The target was a DUF4304 domain-containing protein from Sphingomonas sp. LM7.

Target sequence: MESKFKQVLAATSTTLKAAGFTKRGTSFRRKYDDNIAIIDFQKSTDNSAQALKFTINLGVISSKLLSRWDPEKLPSKQTVWEAPLRERIGTLAYGEDRWWTVTSNEPVSAIENEVTNLIETCAVPFLDQHQSDNALIAMWKRGNSPGLTEGQRVRNLSLLEGAN

Starting binder sequence: QFFQFSPEMVAFFSSLSKEEFEAILKVLRVIIEILDDIVDENEDDDDDDDNEEIDEIADILEQIRQFYGEFLFLYLDLFF

Folding the sequences together gives this model.
């Protein structure tokens, strides 16, 4: 299962490297200005010996915003799990969560093709649109805050705007 | 497979004191730094390293980071 999952990662890697991402483990990161766009492959904890489930998370990290959190408690490197913008690729593309199941009995080519297409047509364009602080501020002002509670949205907006 | 803590977990963690919360964040940060250094030392220039032990460590690190992120956001909600 792990080798088939790695084939999915490899299949997307060529496209993502061409779009300026670098791979680290099961995540891909791209810096733009001081901000970081992330595409993260998340394995389920409900895997079995015959089946590996995964999904894809998208994130944007604002360096300016994170500097306003308590930096003593932050790791030196951030991942999608600290990102103030987080979105599941299935929600973005299909309007509902999407998990893929990799099995020992089936080839991964259909999964590779679907995932690569979603990354090219949905994930990368979404991150291109939202990677700047101005885009984050505009989104949060409209009340759109994927991955945040209302309180988190208001706090992050105040902190990021106050930094100007 | 959950992106977020269950309501039961939120209730449990919300019962912690601010000091307990901060201590847990600090310990998690240290663990994350240690595991991240291990993965970094073994994943450098070769794009495809087939080391099962490093893959397992990277999987554990990802789970700890997922927990850390949810815990951090709950901390910010409760005390910021």
């Amino acid at each position: 299962m792990e080798s088939k999952f790695k084939q999915v990662l490899a299949a997307t890697s060529t496209t993502l490297k061409a779009a300026g991402f670098t791979k680290r483990g099961t995540s891909f990161r791209r810096k733009y200005d001081d901000n970081i766009a992330i595409i993260d492959f998340q394995k389920s904890t409900d895997n079995s010996a015959q089946a590996l489930k995964f999904t894809i998370n998208l994130g944007v990290i604002s360096s300016k915003l994170l500097s306003r959190w308590d930096p003593e408690k932050l790791p030196s490197k951030q991942t999608v799990w600290e990102a103030p913008l987080r979105e599941r690729i299935g929600t973005l593309a299909y309007g509902e969560d999407r998990w893929w199941t990799v099995t020992s009995n089936e080839p991964v080519s259909a999964i590779e093709n679907e995932v690569t297409n979603l990354i090219e047509t949905c994930a990368v364009p979404f991150l291109d649109q939202h990677q700047s602080d101005n885009a984050l501020i505009a989104m949060w002002k409209r009340g759109n805050s994927p991955g945040l509670t209302e309180g988190q949205r208001v706090r992050n907006l105040s902190l990021l705007e106050g930094a100007n | 497979q959950f992106f977020q803590f269950s309501p039961e977990m939120v209730a449990f963690f919300s019962s912690l004191s601010k000091e307990e919360f901060e201590a847990i964040l600090k310990v998690l940060r240290v663990i994350i730094e240690i595991l991240d250094d291990i993965v970094d030392e073994n994943e450098d220039d070769d794009d495809d390293d087939d080391n099962e032990e490093i893959d397992e460590i990277a999987d554990i690190l990802e789970q700890i980071r997922q927990f850390y992120g949810e815990f951090l956001f709950l901390y910010l909600d409760l005390f910021f």

All structures and binding effects described here were predicted from modelled interfaces, and none was measured.

## Candidate 1: positions 43, 62, 69 and 75

The binder swaps Glu43Ala, Glu62His, Gly69Ala and Tyr75Ser left predicted stability essentially unchanged, so the starting design remained the parent.

In the binder's third helix, Glu62 had hydrogen-bonded to target Trp81 while lying close to the like charge of target Asp40. His62 turned that repulsion into a hydrogen bond, and binder Ala69 added packing against target Trp81. However, binder Ala43 and Ser75 lost their predecessors' faint contacts, and binder Phe73 no longer packed on target Arg86. Gains and losses may have cancelled.

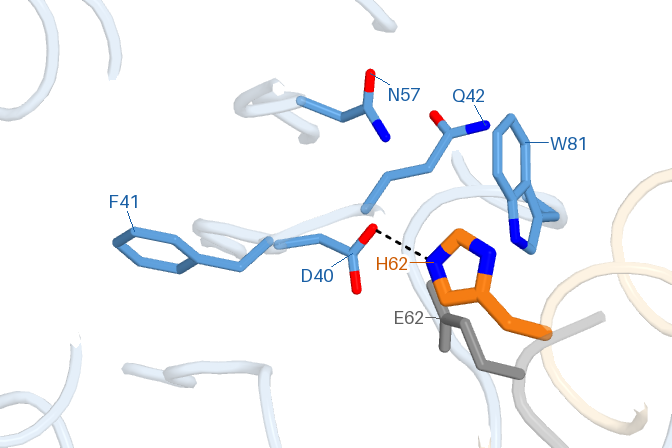
Glu62His is shown with the old side chain in gray, the new one in orange and target residues, including Asp40, Gln42 and Trp81, in blue. Throughout, dashed lines are the polar contacts of just the one model drawn; the text goes by what most predictions agree on, which may be fewer bonds.

## Candidate 2: positions 43 and 68

Glu43Asp and Tyr68Arg together were predicted to stabilize the complex, and this candidate became the parent.

Position 43, in a binder loop, only grazed the target with either side chain. In the third helix, Arg68 kept the tyrosine's hydrogen bond to the backbone of target Lys73 but gave up packing on target Pro75 and Glu82. A positive charge might suit the neighborhood of that glutamate, but no salt bridge appeared, and the contacts did not explain the gain.

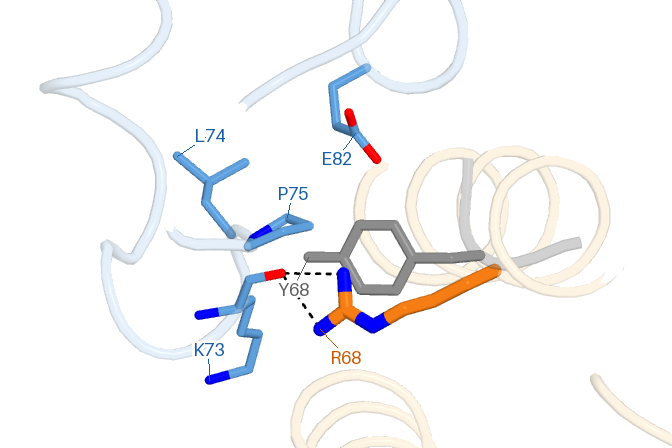
Tyr68Arg is shown with target Lys73, Pro75 and Glu82.

## Candidate 3: positions 1, 36, 65 and 72

With Gln1Glu, Asp36Tyr, Arg65Thr and Leu72Met, the design was about as likely to bind as the parent, by the model, and the parent stayed.

Binder Tyr36 packed on target Arg24 where aspartate had formed a salt bridge. The shorter binder Thr65 kept target Thr79 but lost Trp81 and the backbone of Lys77. Binder Glu1 lost a backbone hydrogen bond to target Asp97, and Met72 lost leucine's packing on target Trp69. The pose shifted, however, and new contacts, including a salt bridge from binder Glu33 to target Arg24, may have compensated.

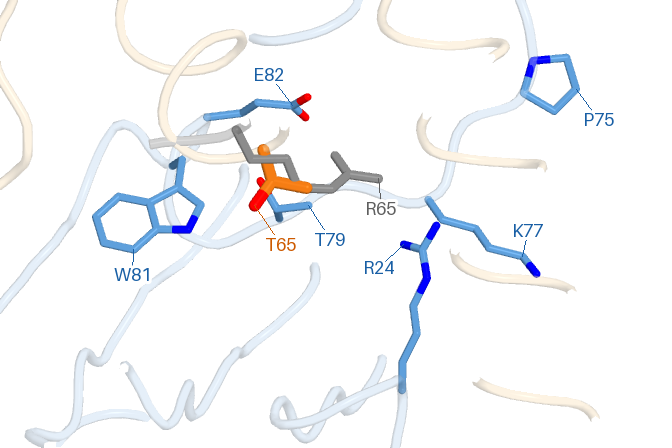
Arg65Thr is shown with target Lys77, Thr79 and Trp81.

## Candidate 4: positions 1, 33, 45 and 76

The combination of Gln1Val, Glu33Lys, Asp45Glu and Leu76Ser was predicted to destabilize the complex and was dropped.

Glu33, in the binder's second helix, had hydrogen-bonded to both the side chain and backbone of target Ser76. Lysine cannot accept such bonds with its charged tip, and it merely packed on target Pro75. Binder Ser76 still touched target Trp69, though with less nonpolar surface than leucine. Binder Val1 kept its backbone bonds, and position 45 was peripheral. No single swap could be blamed.

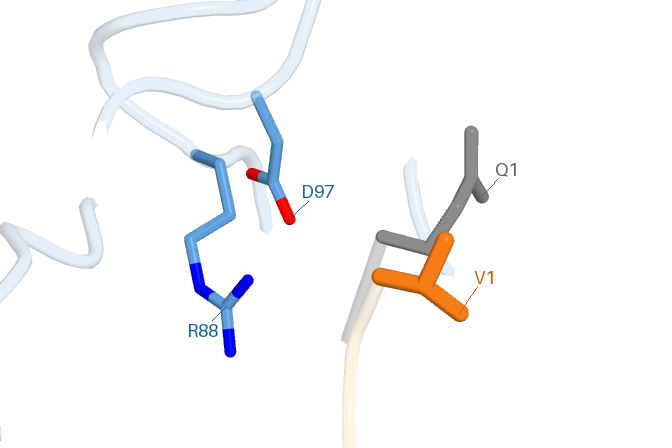
Gln1Val is shown with target Arg88 and Asp97.

## Candidate 5: positions 29, 40, 68 and 70

Arg29Ser, Asp40Glu, Arg68Tyr and Glu70Ala made binding less likely, by the model, and were not kept.

Binder Ser29 lost arginine's hydrogen bond to the backbone of target Leu74. Binder Glu40 bridged only to target Arg24, whereas aspartate had also paired with Lys77, and binder Ala70 gave up the salt bridge to target Arg86. The restored binder Tyr68 again packed on target Pro75 and Glu82. The lost polar links plausibly outweighed that packing.

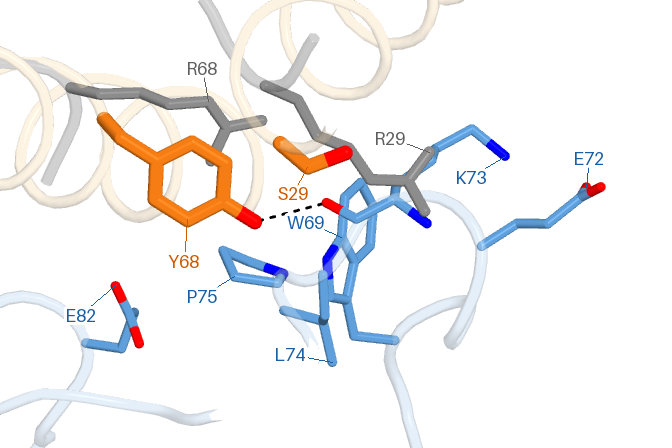
Arg29Ser and Arg68Tyr are shown with target Lys73, Leu74, Pro75 and Glu82.

## Candidate 6: glutamate at position 1

On its own, Gln1Glu was predicted to destabilize the complex, so glutamine stayed.

The binder's first residue hydrogen-bonded through its backbone to target Arg88 and Asp97, both before and after the swap. A negative charge near the target's acidic Glu96 and Asp97 could be unwelcome, but the contacts showed no such repulsion and left the result unexplained.

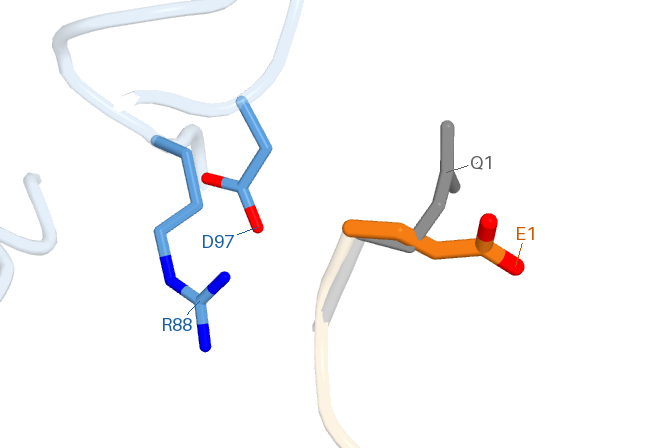
Gln1Glu is shown with target Arg88 and Asp97.

## Candidate 7: lysine at position 1

Gln1Lys left the design less likely to bind, by the model, and was discarded.

The backbone bonds to target Arg88 and Asp97 again survived, while farther away binder Phe73 lost its packing on target Glu82. Since both charges fared worse than glutamine, simple charge matching could not account for the preference. A neutral, polar side chain may fit this mixed-charge patch better.

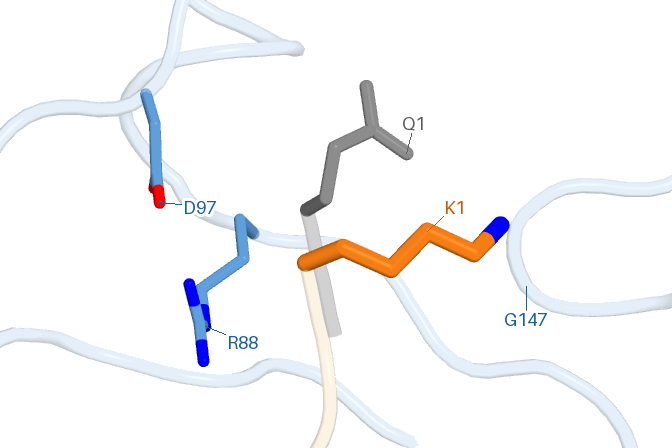
Gln1Lys is shown with target Arg88, Asp97 and Gly147.

## Candidate 8: position 29

The model predicted that Arg29Asp would destabilize the complex, and the parent was retained.

From the second helix, binder Arg29 had reached the backbone of target Leu74 and packed on Pro75. Aspartate formed a salt bridge with target Lys73, but lost both earlier contacts and sat near the like charge of target Asp70. Binder Glu33 also lost its hydrogen bonds to target Ser76. Together with the earlier serine variant, this suggested that the target loop favored a long hydrogen-bond donor here.

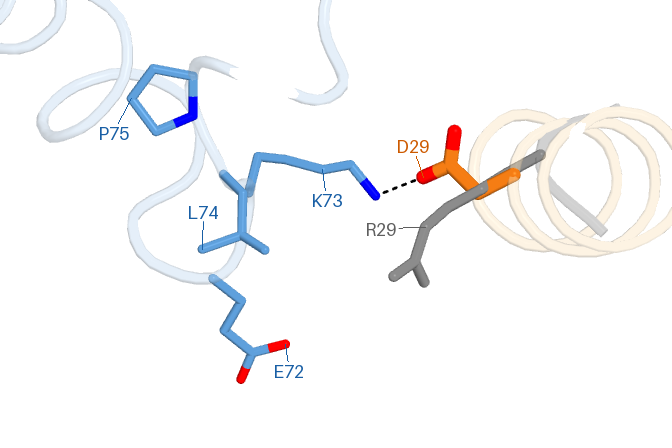
Arg29Asp is shown with target Lys73, Leu74 and Pro75.

## Candidate 9: position 3

Phe3Pro was predicted to stabilize the complex and was carried forward into a new parent.

In the binder's N-terminal loop, phenylalanine had only brushed target Arg88. Proline packed against both that arginine and target Trp81. Its compact ring often sits well on aromatic side chains and also restricts the backbone, so it may have improved the fit while steadying a flexible end.

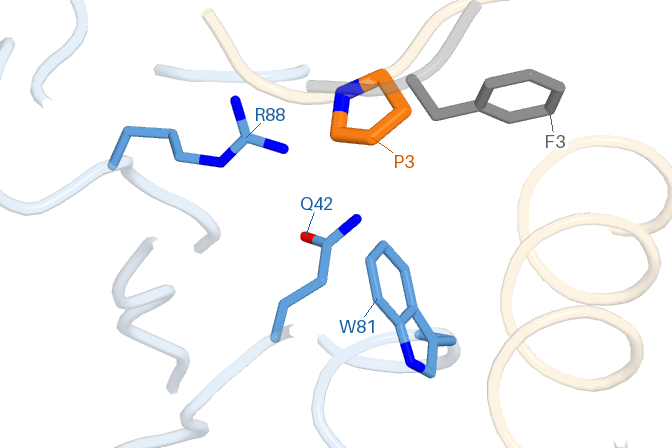
Phe3Pro is shown with target Gln42, Trp81 and Arg88.

## Candidate 10: positions 20, 22, 43 and 80

Glu20Gln, Glu22Asp, Asp43Glu and Phe80Leu produced a design more likely to bind, by the model, and it took over as parent.

In the second helix, binder Asp22 added a salt bridge to this position's packing on target Lys73. At the C-terminus, binder Leu80 packed on target Trp69 as well as Arg155, which phenylalanine had already contacted. Binder Tyr75 also gained a hydrogen bond to target Asp70. Positions 20 and 43 made little or no contact, so the other two swaps were the likelier contributors, although neither was tested alone.

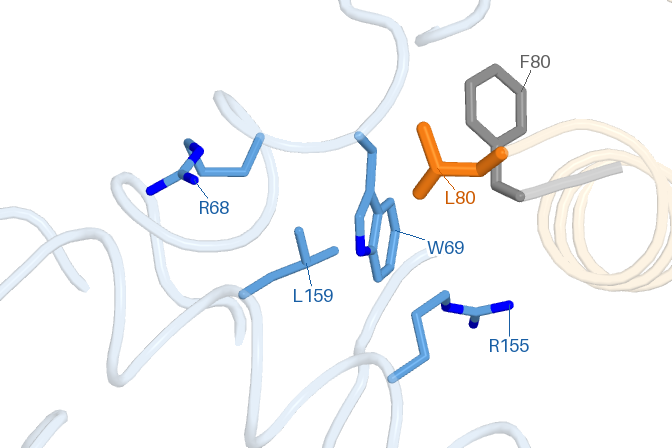
Phe80Leu is shown with target Trp69, Arg155 and Leu159.

## Candidate 11: position 75

Tyr75Phe was predicted to destabilize the complex, and tyrosine was kept.

Removing the hydroxyl from this third-helix residue preserved packing on target Lys73 but removed the hydrogen bond and packing with target Asp70. That polar link probably mattered in this parent. Serine had appeared here without a net penalty in Candidate 1, but among other swaps and before the bond had formed.

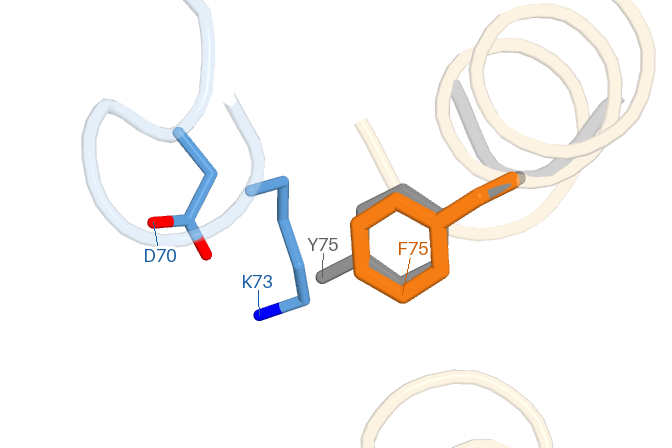
Tyr75Phe is shown with target Asp70 and Lys73.

## Candidate 12: positions 22, 43, 72 and 73

With Asp22Glu, Glu43Asp, Leu72Arg and Phe73Arg, binding became far less likely, by the model, and the parent stood.

Binder Phe73 had nestled among target Trp69, Glu82, Arg86 and Leu148. Arginine kept only the Arg86 packing, now with like charges close together, and added a hydrogen bond to the backbone of target Ala83. Binder Glu22 lost the salt bridge to target Lys73. New links from binder Arg72 to target Asp70 and from binder Asp43 to target Gly25 apparently could not compensate. Losing the aromatic anchor was a plausible cause, though not an isolated one.

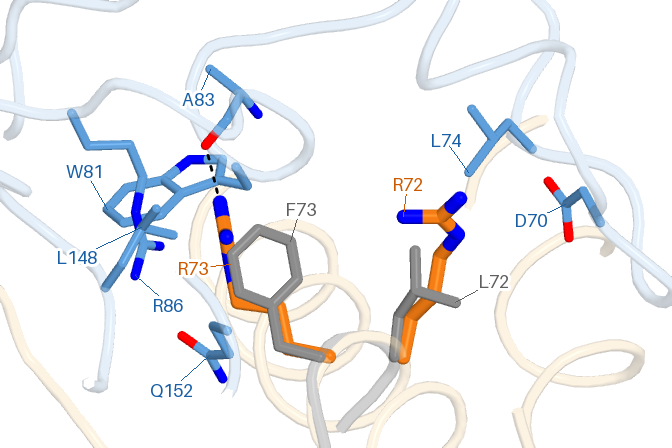
Phe73Arg and Leu72Arg are shown with target Asp70, Ala83, Arg86 and Leu148.

## Candidate 13: positions 36 and 55

Asp36Leu and Asp55Leu were predicted to destabilize the complex severely and were set aside.

Binder Asp36 had formed salt bridges with target Arg24 and Lys77, which leucine scarcely reached. Binder Leu55 escaped the like charge of target Glu2 but found little to pack against. Nonpolar side chains seemed poorly matched to these charged surfaces. Still, the tolerated Tyr36 of Candidate 3, which packed on target Arg24, showed that aspartate was not required in every setting.

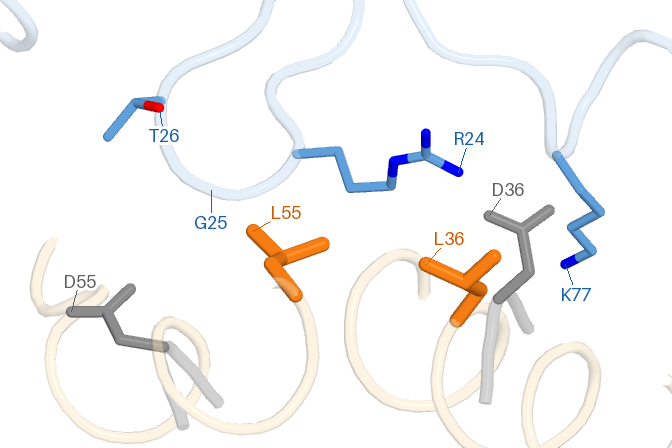
Asp55Leu and Asp36Leu are shown with target Arg24, Gly25, Thr26 and Lys77, with the old binder laid onto the new pose.

## Candidate 14: position 76

The single swap Leu76Glu made the design much less likely to bind, by the model, so leucine remained.

Both side chains packed on target Trp69 and Arg155, but glutamate brought a charge against the aromatic ring without forming a salt bridge to the arginine. Nearby, binder Phe73 lost target Trp69, and binder Tyr75 lost its hydrogen bond to target Asp70. This site probably needed nonpolar bulk, consistent with the decline when serine was among the swaps in Candidate 4.

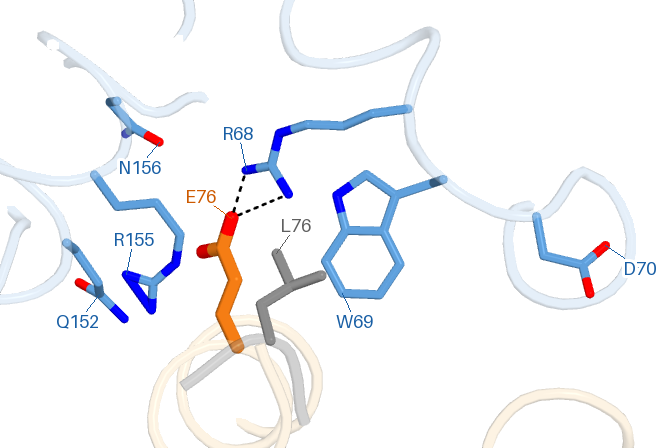
Leu76Glu is shown with target Trp69, Asp70 and Arg155.

## Candidate 15: positions 3, 25, 66 and 80

For Pro3Phe, Leu25Val, Gln66Glu and Leu80Arg, the prediction was a strongly destabilized complex, and the parent was kept.

The model could not place this binder reliably, so its contacts were unknown. In the parent, binder Pro3 and Gln66 had packed on target Trp81, with Gln66 also hydrogen-bonding to target Gln42. Binder Leu25 had rested on target Lys73, and binder Leu80 on target Trp69 and Arg155. Disturbing several anchors at once may have been too costly.

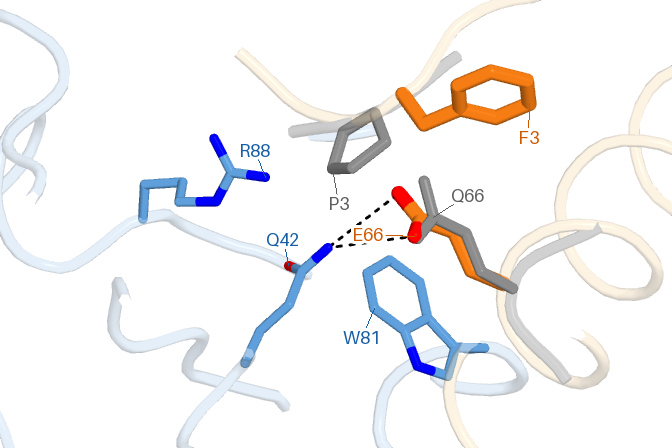
Gln66Glu and Pro3Phe are shown with target Gln42, Trp81 and Arg88.

## The final design

Candidate 10 was the best overall. It carried Phe3Pro, Glu20Gln, Glu22Asp, Tyr68Arg and Phe80Leu, with position 43 back at glutamate. By the model, it was far more likely to bind than the starting design, and its interface was predicted with confidence.

Final binder sequence: QFPQFSPEMVAFFSSLSKEQFDAILKVLRVIIEILDDIVDENEDDDDDDDNEEIDEIADILEQIRQFRGEFLFLYLDLFL

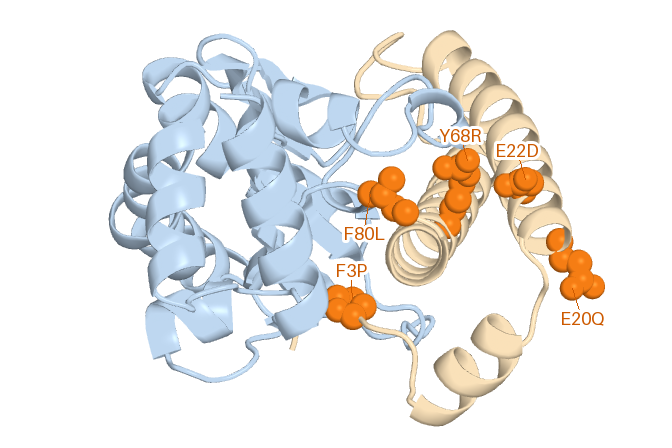
The whole final complex is shown with the target in pale blue, the binder in pale orange and the side chains that differ from the start as orange spheres.

The predictions favored close packing around two target tryptophans. Binder Phe73, Leu76 and Leu80 supplied nonpolar bulk at target Trp69, while binder Phe2, Pro3, Arg65 and Gln66 gathered around target Trp81. Single swaps supported proline at binder position 3 and leucine at 76, along with a neutral glutamine at 1, a long arginine at 29 and the hydroxyl-bearing tyrosine at 75.

Around this packing, the favored design set acidic side chains against the target's basic ones: binder Asp22 with target Lys73, Asp36 and Asp40 with target Arg24 and Lys77, Glu70 with target Arg86, and Asp77 with target Arg155. These pairs, like binder Arg68, were not tested individually. The predictions argued against charges in the patch around target Trp69, either charge at binder position 1, short side chains at 29, and replacing the aspartates at 36 and 55 together with leucine.